Substitutions in a nanobody against a Planococcaceae CDI immunity protein

The target was a CDI immunity protein domain-containing protein from Planococcaceae, and the sequence used may be a single domain of it. The site was an acidic surface made of strands, loops and parts of helices.

Target sequence: MNLAEKLQIPQELTPMYDYFSFIMKGPILFLGAMRSFSQNEGYSVDYHNCEFSNEMHPLEEDYFEDGIRFSIDISHAYESEVIVSLDTFYKYLSRACTFYLEIHPDDSEEIKKLLEKIRLNLNINETN

Starting nanobody: QVQLVESGGGLVQAEGSLRLSCLVSGDVSSQRPMGWYRQAPGKQREFVARITGLTYTKYADSVRGRFTISKDNSKKTLYLQMGSLQPEDTAVYYCRLAAGRDYWGQGTQVTVSS

Structure prediction before any mutation:
């Protein structure tokens, strides 16, 4: 099952899919992102951006109060960004972690620990 | 401990240029958002520019086209290149780092004379 089939991210959330696809390229990027997320912080690398609302200052013109913003600064296209809820972020991050571990099973303990810390920090109630 | 130290402020004539630097020290990832803010006497602090990563930049409308934010991760330094300076740009300029909380520098004074 490829990444797109595993994630099932809706087309309107394409900037988030592109972000996950980018960091999936290797452990340095994926674990780097996971460690930042576990500290309630985004992780932006190359032209792929992930920003948590708690990193925004209210004085900023592009301030957003809640959620997580994904964007790509390549084309300056008007539809190159999306803001998702914390629940949506965690849902698709969890699927990305499952796909990552199919490729990198030796990282299971670290990924599971980081993902649980993210869930607790974001106040997400997980149901099977 | 995270510390931010601004430098490069000074007195400059209108239409002049100035480059501000913000040196970051302490245990902090170079991937964190950083920005510049300014406060003129008797006014509230206002946003100037933000950079996320190396290339994702945002500017206040009042400075767009005249100011450029950048950073050099190898030097742990954030820059603000200010061009076409006007008296209205006179303020104390502050560097901000978002890393679990807001970190602010002590500020550097920029004074633009007519």
């Amino acid at each position: 099952m490829n990444l797109a089939e595993k994630l099932q991210i809706p087309q309107e959330l394409t900037p988030m899919y592109d972000y996950f696809s980018f960091i999936m390229k290797g452990p340095i990027l994926f674990l780097g992102a996971m460690r930042s997320f576990s500290q309630n912080e985004g992780y932006s690398v190359d032209y792929h951006n992930c920003e948590f609302s708690n990193e925004m200052h209210p004085l900023e013109e592009d301030y957003f109060e809640d959620g997580i913003r994904f964007s790509i600064d390549i084309s300056h296209a008007y539809e190159s960004e999306v803001i998702v809820s914390l629940d949506t972020f965690y849902k698709y991050l969890s699927r990305a972690c499952t796909f990552y571990l199919e490729i990198h099973p030796d990282d299971s303990e670290e990924i599971k620990k980081l993902l649980e810390k993210i869930r607790l920090n974001l106040n997400i109630n997980e149901t099977n | 401990q995270v510390q931010l130290v601004e430098s490069g402020g000074g007195l400059v004539q209108a239409e002049g240029s100035l480059r501000l630097s913000c040196l970051v020290s302490g245990d902090v990832s170079s991937q964190r958002p950083m920005g510049w803010y300014r406060q003129a006497p008797g006014k509230q602090r206002e946003f100037v520019a933000r950079i996320t990563g190396l290339t994702y930049t945002k500017y206040a409308d009042s400075v767009r086209g005249r100011f450029t934010i950048s950073k050099d991760n190898s030097k742990k330094t954030l820059y603000l290149q200010m061009g076409s300076l006007q008296p209205e740009d006179t303020a104390v300029y502050y560097c901000r780092l978002a890393a679990g909380r807001d970190y602010w520098g002590q500020g550097t004074q920029v004074t633009v004379s007519s």

Numbering is sequential along each chain and follows no antibody scheme. All structures and changes in binding came from computation, and none was measured. Each trial altered the template, meaning the best design up to that point.

At the start, nanobody R32 in CDR1 formed a salt bridge with target E41. In CDR2, R50 paired with target E51, E60 and D62, while Y56 lay near target N49. R96 in CDR3 reached target E55, H57 and E60, and framework residues Y37, R45, F47 and W104 covered the target loop around H57 and L59.

Trial 1 was R32→L, and predicted affinity decreased. The arginine had rested against target E41 and paired with its charge, which leucine cannot do. The variant could not be placed reliably, so the missing salt bridge is only a plausible cause.

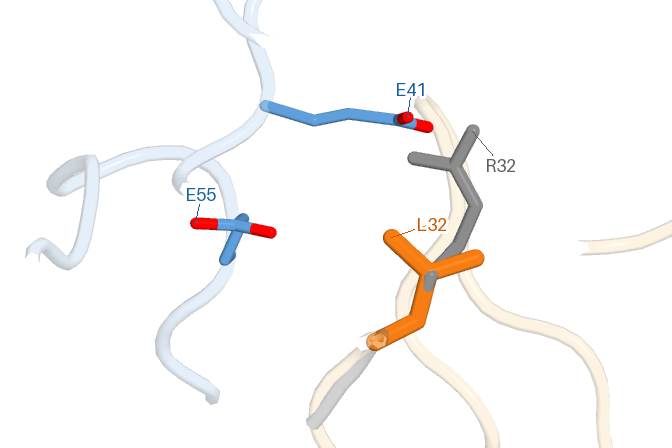
R32→L laid onto the template's pose near target E41 and E55, with the old side chain gray, the new one orange and target residues blue. Only one of the repeated predictions is pictured each time, with dashes for its possible hydrogen bonds; the discussion ignores those that don't recur across predictions.

With Y56→F in trial 2, predicted affinity was essentially unchanged, and the template stayed. The ring still touched target N49, E51 and D73, but lost S71 and the hydrogen bond to E81. Nanobody T52 also let go of target E51. The tyrosine hydroxyl therefore seemed dispensable.

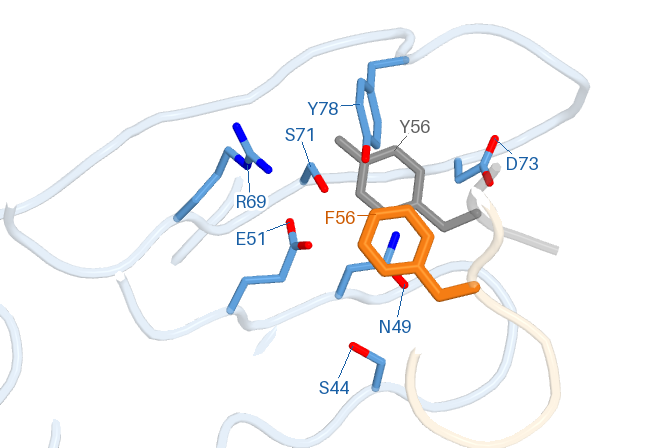
Y56→F among target N49, E51, S71 and D73.

Trial 3, A99→K in CDR3, was predicted to bind more tightly and became the template. Alanine had only grazed target E41, and lysine found no lasting partner. Elsewhere, nanobody S29 gained a hydrogen bond to target E41 as nanobody G100 lost one, and nanobody Q31 and R32 bonded to the target backbone at S44 and Q39, respectively. The benefit may have come from a better-seated CDR1, or from extra positive charge near an acidic surface.

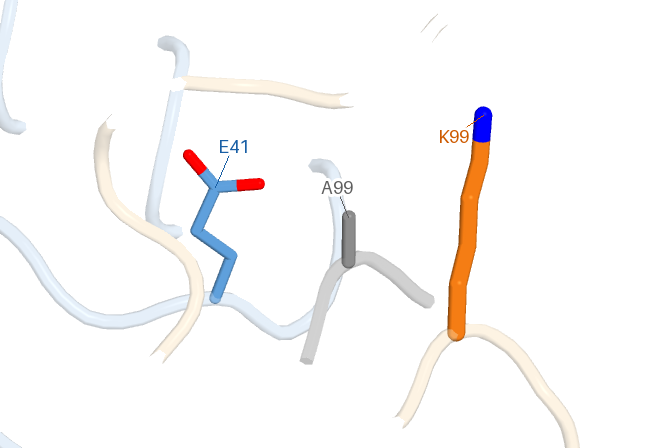
A99→K with target E41.

Trial 4 combined Q31→N/Y59→L/R96→T and was far less likely to bind, by the model. In the template, Q31 had touched target Y43 and bonded to the backbone of S44, while nanobody R96 had bonded to the backbone of target E55 and leaned on H57. Nanobody Y59 had hardly met target E61. No dependable complex emerged. Asparagine and threonine may have been too short to keep those bonds, but the effects could not be separated.

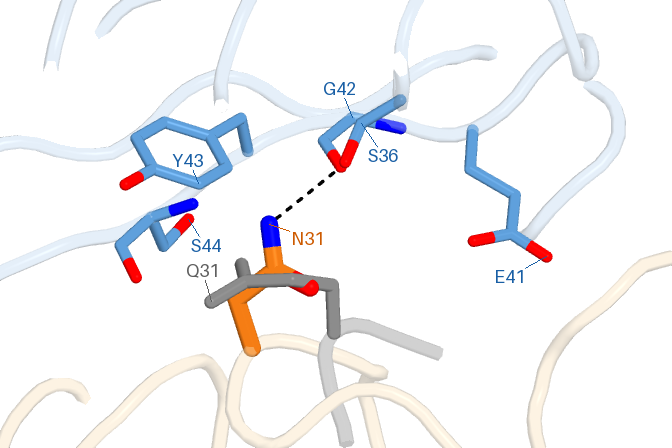
Q31→N near target E41, Y43 and S44.

In trial 5, P33→T/T52→R/Y56→F left predicted affinity about where it was and was not kept. T33 hydrogen-bonded to target E55, where proline had packed against E55 and M56. Nanobody R52 replaced threonine's hydrogen bond to target E51 with salt bridges to E51 and E55. The ring at position 56 shifted toward target S44, V45 and Y47, and nanobody T55 lost its bond to the backbone of target D46. Gains and losses may have cancelled.

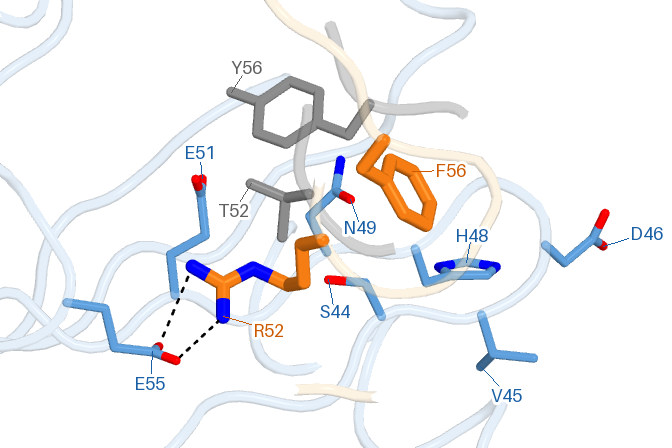
Y56→F and T52→R with target S44, N49, E51 and E55.

Trial 6 made L54→E/Y56→F/Y59→H, and predicted affinity increased, so all three entered the template. Position 54 had no stable contact before or after, and position 59 still only brushed target E61. F56 kept target N49 and E51, gained S44, and gave up D73 and a hydrogen bond to S71. Nanobody T55 again lost its bond to target D46. These contacts do not explain the gain, and no single substitution can be credited.

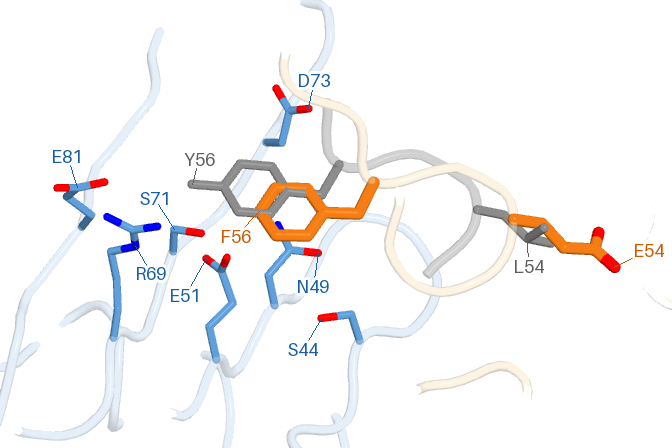
Y56→F and L54→E with target S44, N49, E51, S71 and D73.

The P33→N variant of trial 7 was predicted to bind more weakly. Proline's packing against target E55 gave way to a hydrogen bond with that residue's backbone. Nanobody R32 gained bonds to target G42 and S44, but its neighbour S29 lost target E41, and nanobody Q31 no longer lay against target E41 and Y43. Proline restricts the backbone, so it may have held CDR1 in a useful shape.

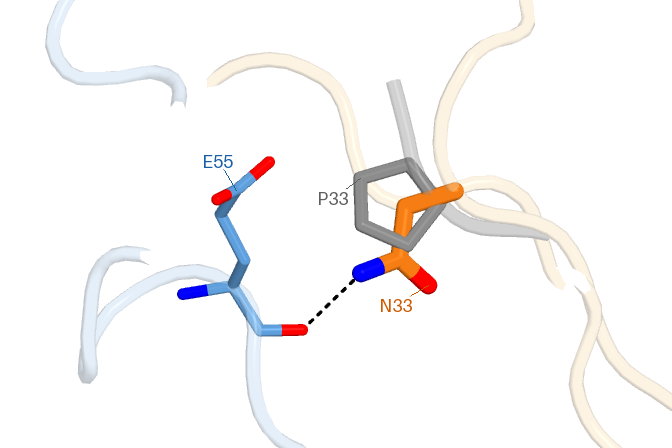
P33→N beside target E55.

For S29→L/R96→S/A98→K in trial 8, predicted affinity fell sharply, and no trustworthy pose was found. S29 had hydrogen-bonded to target E41, and nanobody A98 had skimmed target E55. Nanobody R96 had engaged target E55 and H57 and formed a salt bridge with E60. Serine has neither that reach nor that charge. The result echoed trial 4, although both trials changed other positions too.

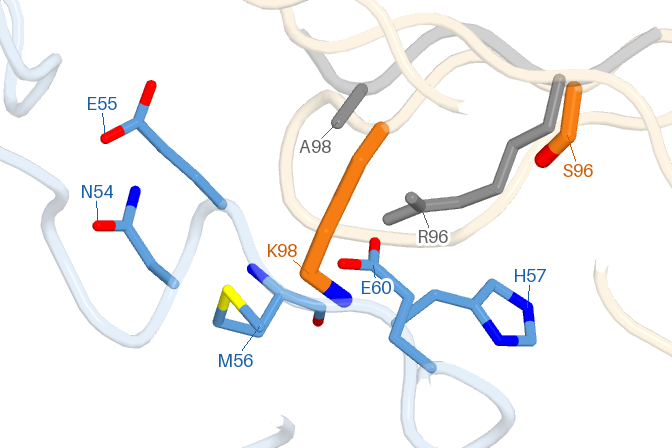
R96→S and A98→K near target E55, H57 and E60.

Trial 9, R32→H/F56→M/D102→G, made binding much less likely in the model, which settled on no clear placement. R32 had held target Q39 and E41, the F56 ring had covered target S44, N49 and E51, and nanobody D102 had scarcely touched target H57. Histidine is short and mostly uncharged, methionine lacks a flat ring, and glycine can loosen a loop, so any of them could have contributed.

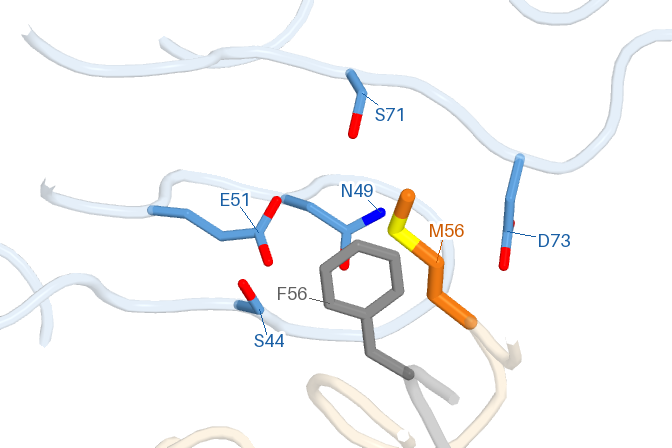
F56→M with target S44, N49 and E51.

The single substitution R50→W in trial 10 greatly decreased predicted affinity. Arginine had formed salt bridges with target E51, E60 and D62, despite the like charge of target R69 nearby. The variant had no reliable pose, probably because a bulky neutral ring could not satisfy that cluster of carboxylates.

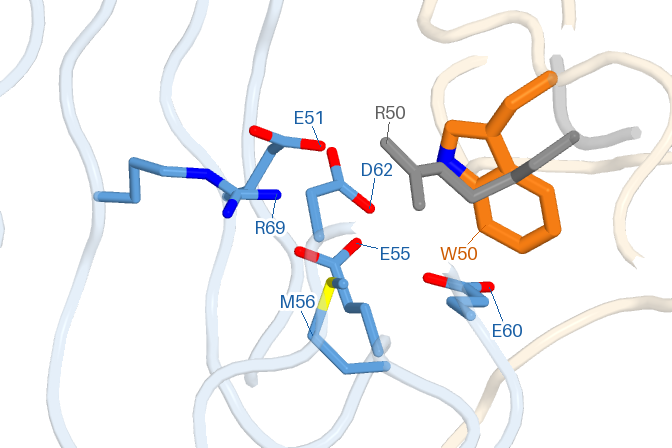
R50→W among target E51, E60, D62 and R69.

In trial 11, S29→R/R32→G/P33→L was predicted to bind far more weakly. R29 lost serine's bond to target E41 and merely brushed S36. Glycine kept none of arginine's contacts with target Q39 and E41, while nanobody L33 still touched target E55. Nanobody Q31 also lost packing against target E41 and S44. An arginine elsewhere in CDR1 apparently could not stand in for R32, though losing the proline may also have mattered.

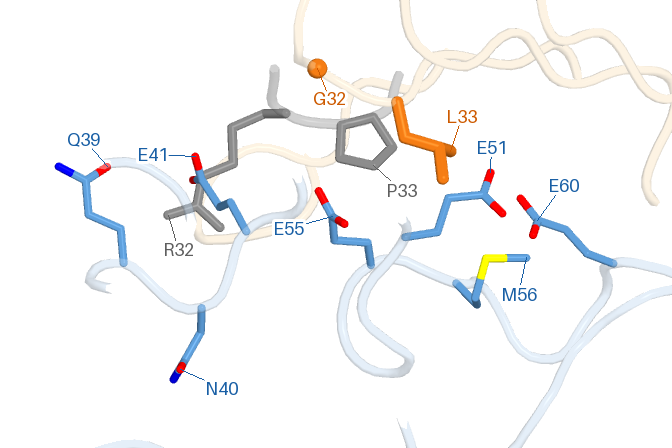
R32→G and P33→L near target Q39, E41 and E55.

Trial 12 tested S29→L/T52→L/F56→L, with a large decrease in predicted affinity. L29 lost the bond to target E41. Nanobody L52 lay against target S44, N49 and E51, where threonine had only grazed S44, and nanobody L56 touched target N49 and D73, having left S44 and E51. Nanobody R32 gained a salt bridge with target E55, but its neighbour Q31 came away from target E41 and S44. Leucines may simply have suited this polar surface poorly.

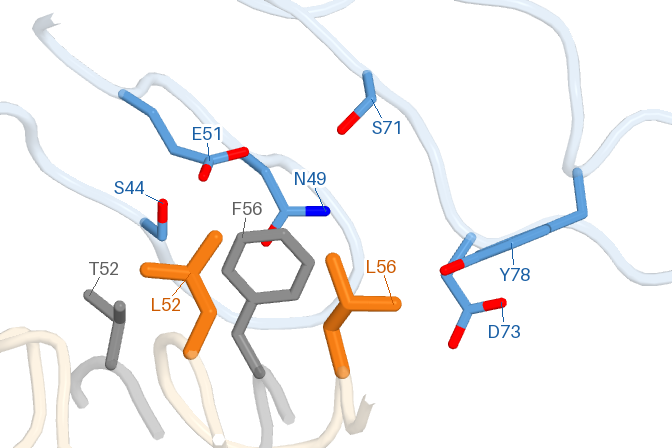
F56→L and T52→L with target S44, N49, E51 and D73.

T52→R alone, in trial 13, increased predicted affinity and was carried forward. Where threonine had made little contact, arginine lay along target S44 and E51 and formed a salt bridge with E55. Nanobody F56 left target E51 and gained D46, Y47 and H48. A long, positive side chain seemed to suit this acidic patch. Its benefit may have been masked in trial 5 by the loss of nanobody P33, although the templates also differed.

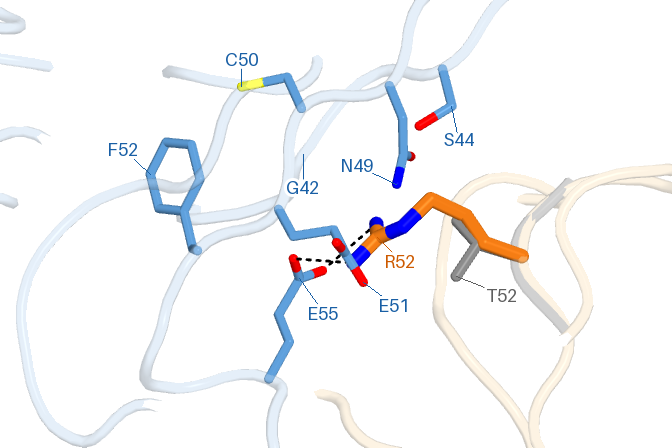
T52→R with target S44, E51 and E55.

Trial 14 introduced S29→F, which was predicted to bind more weakly. Phenylalanine could not keep serine's hydrogen bond to target E41 and found no steady contact of its own. Nanobody Q31 also slipped off target E41, and nanobody R32 lost its bond to target Q39, suggesting a wider disturbance of CDR1.

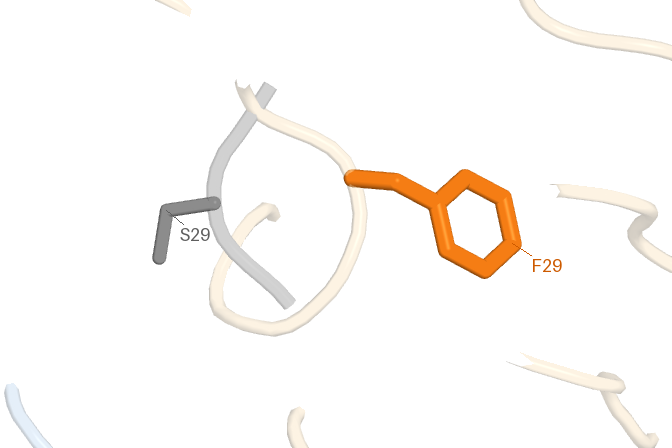
S29→F with the old nanobody laid onto the new pose and no target residue close enough to draw.

With R96→K in trial 15, predicted affinity decreased. Lysine kept the salt bridge to target E60 but lost the bond to the E55 backbone and the packing on H57. Charge alone therefore seemed insufficient here, where arginine's flat guanidinium group could serve several partners at once.

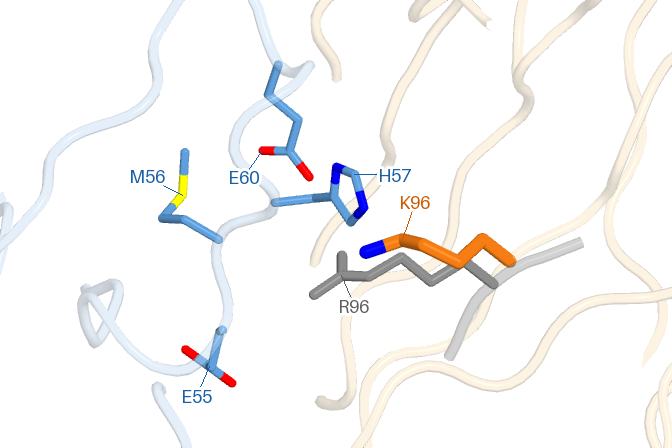
R96→K with target E55, M56, H57 and E60.

The best design came from trial 13. It carried T52→R/L54→E/Y56→F/Y59→H/A99→K and was predicted to bind much more tightly than the starting nanobody, with a confidently modelled interface.

Final nanobody: QVQLVESGGGLVQAEGSLRLSCLVSGDVSSQRPMGWYRQAPGKQREFVARIRGETFTKHADSVRGRFTISKDNSKKTLYLQMGSLQPEDTAVYYCRLAKGRDYWGQGTQVTVSS

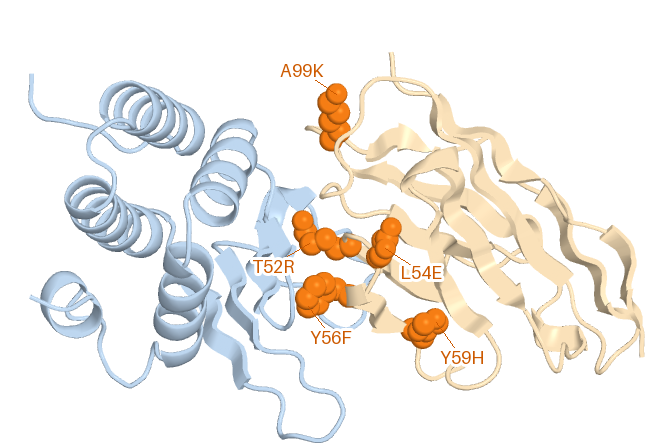
The final complex, with the target pale blue, the nanobody pale orange and the side chains that differ from the start as orange spheres.

Overall, the predictions favored a binder that met this target's carboxylates with well-placed arginines: R32 at target E41, R50 at target E51, E60 and D62, R52 at target E55, and R96 at target E60 and the E55 backbone. They also favored lysine at binder position 99, a small hydrogen-bonding serine at 29 and proline at 33. Position 56 accepted tyrosine or phenylalanine, while non-aromatic residues fared badly there but were tried only in combinations. Binder Y37, R45, F47 and W104 stayed against the target's H57 and L59 loop and were never varied. The predictions argued against hydrophobic replacements for the binder's charged and hydrogen-bonding contacts, against disturbing CDR1 around target E41, and against treating lysine as equivalent to arginine at binder position 96.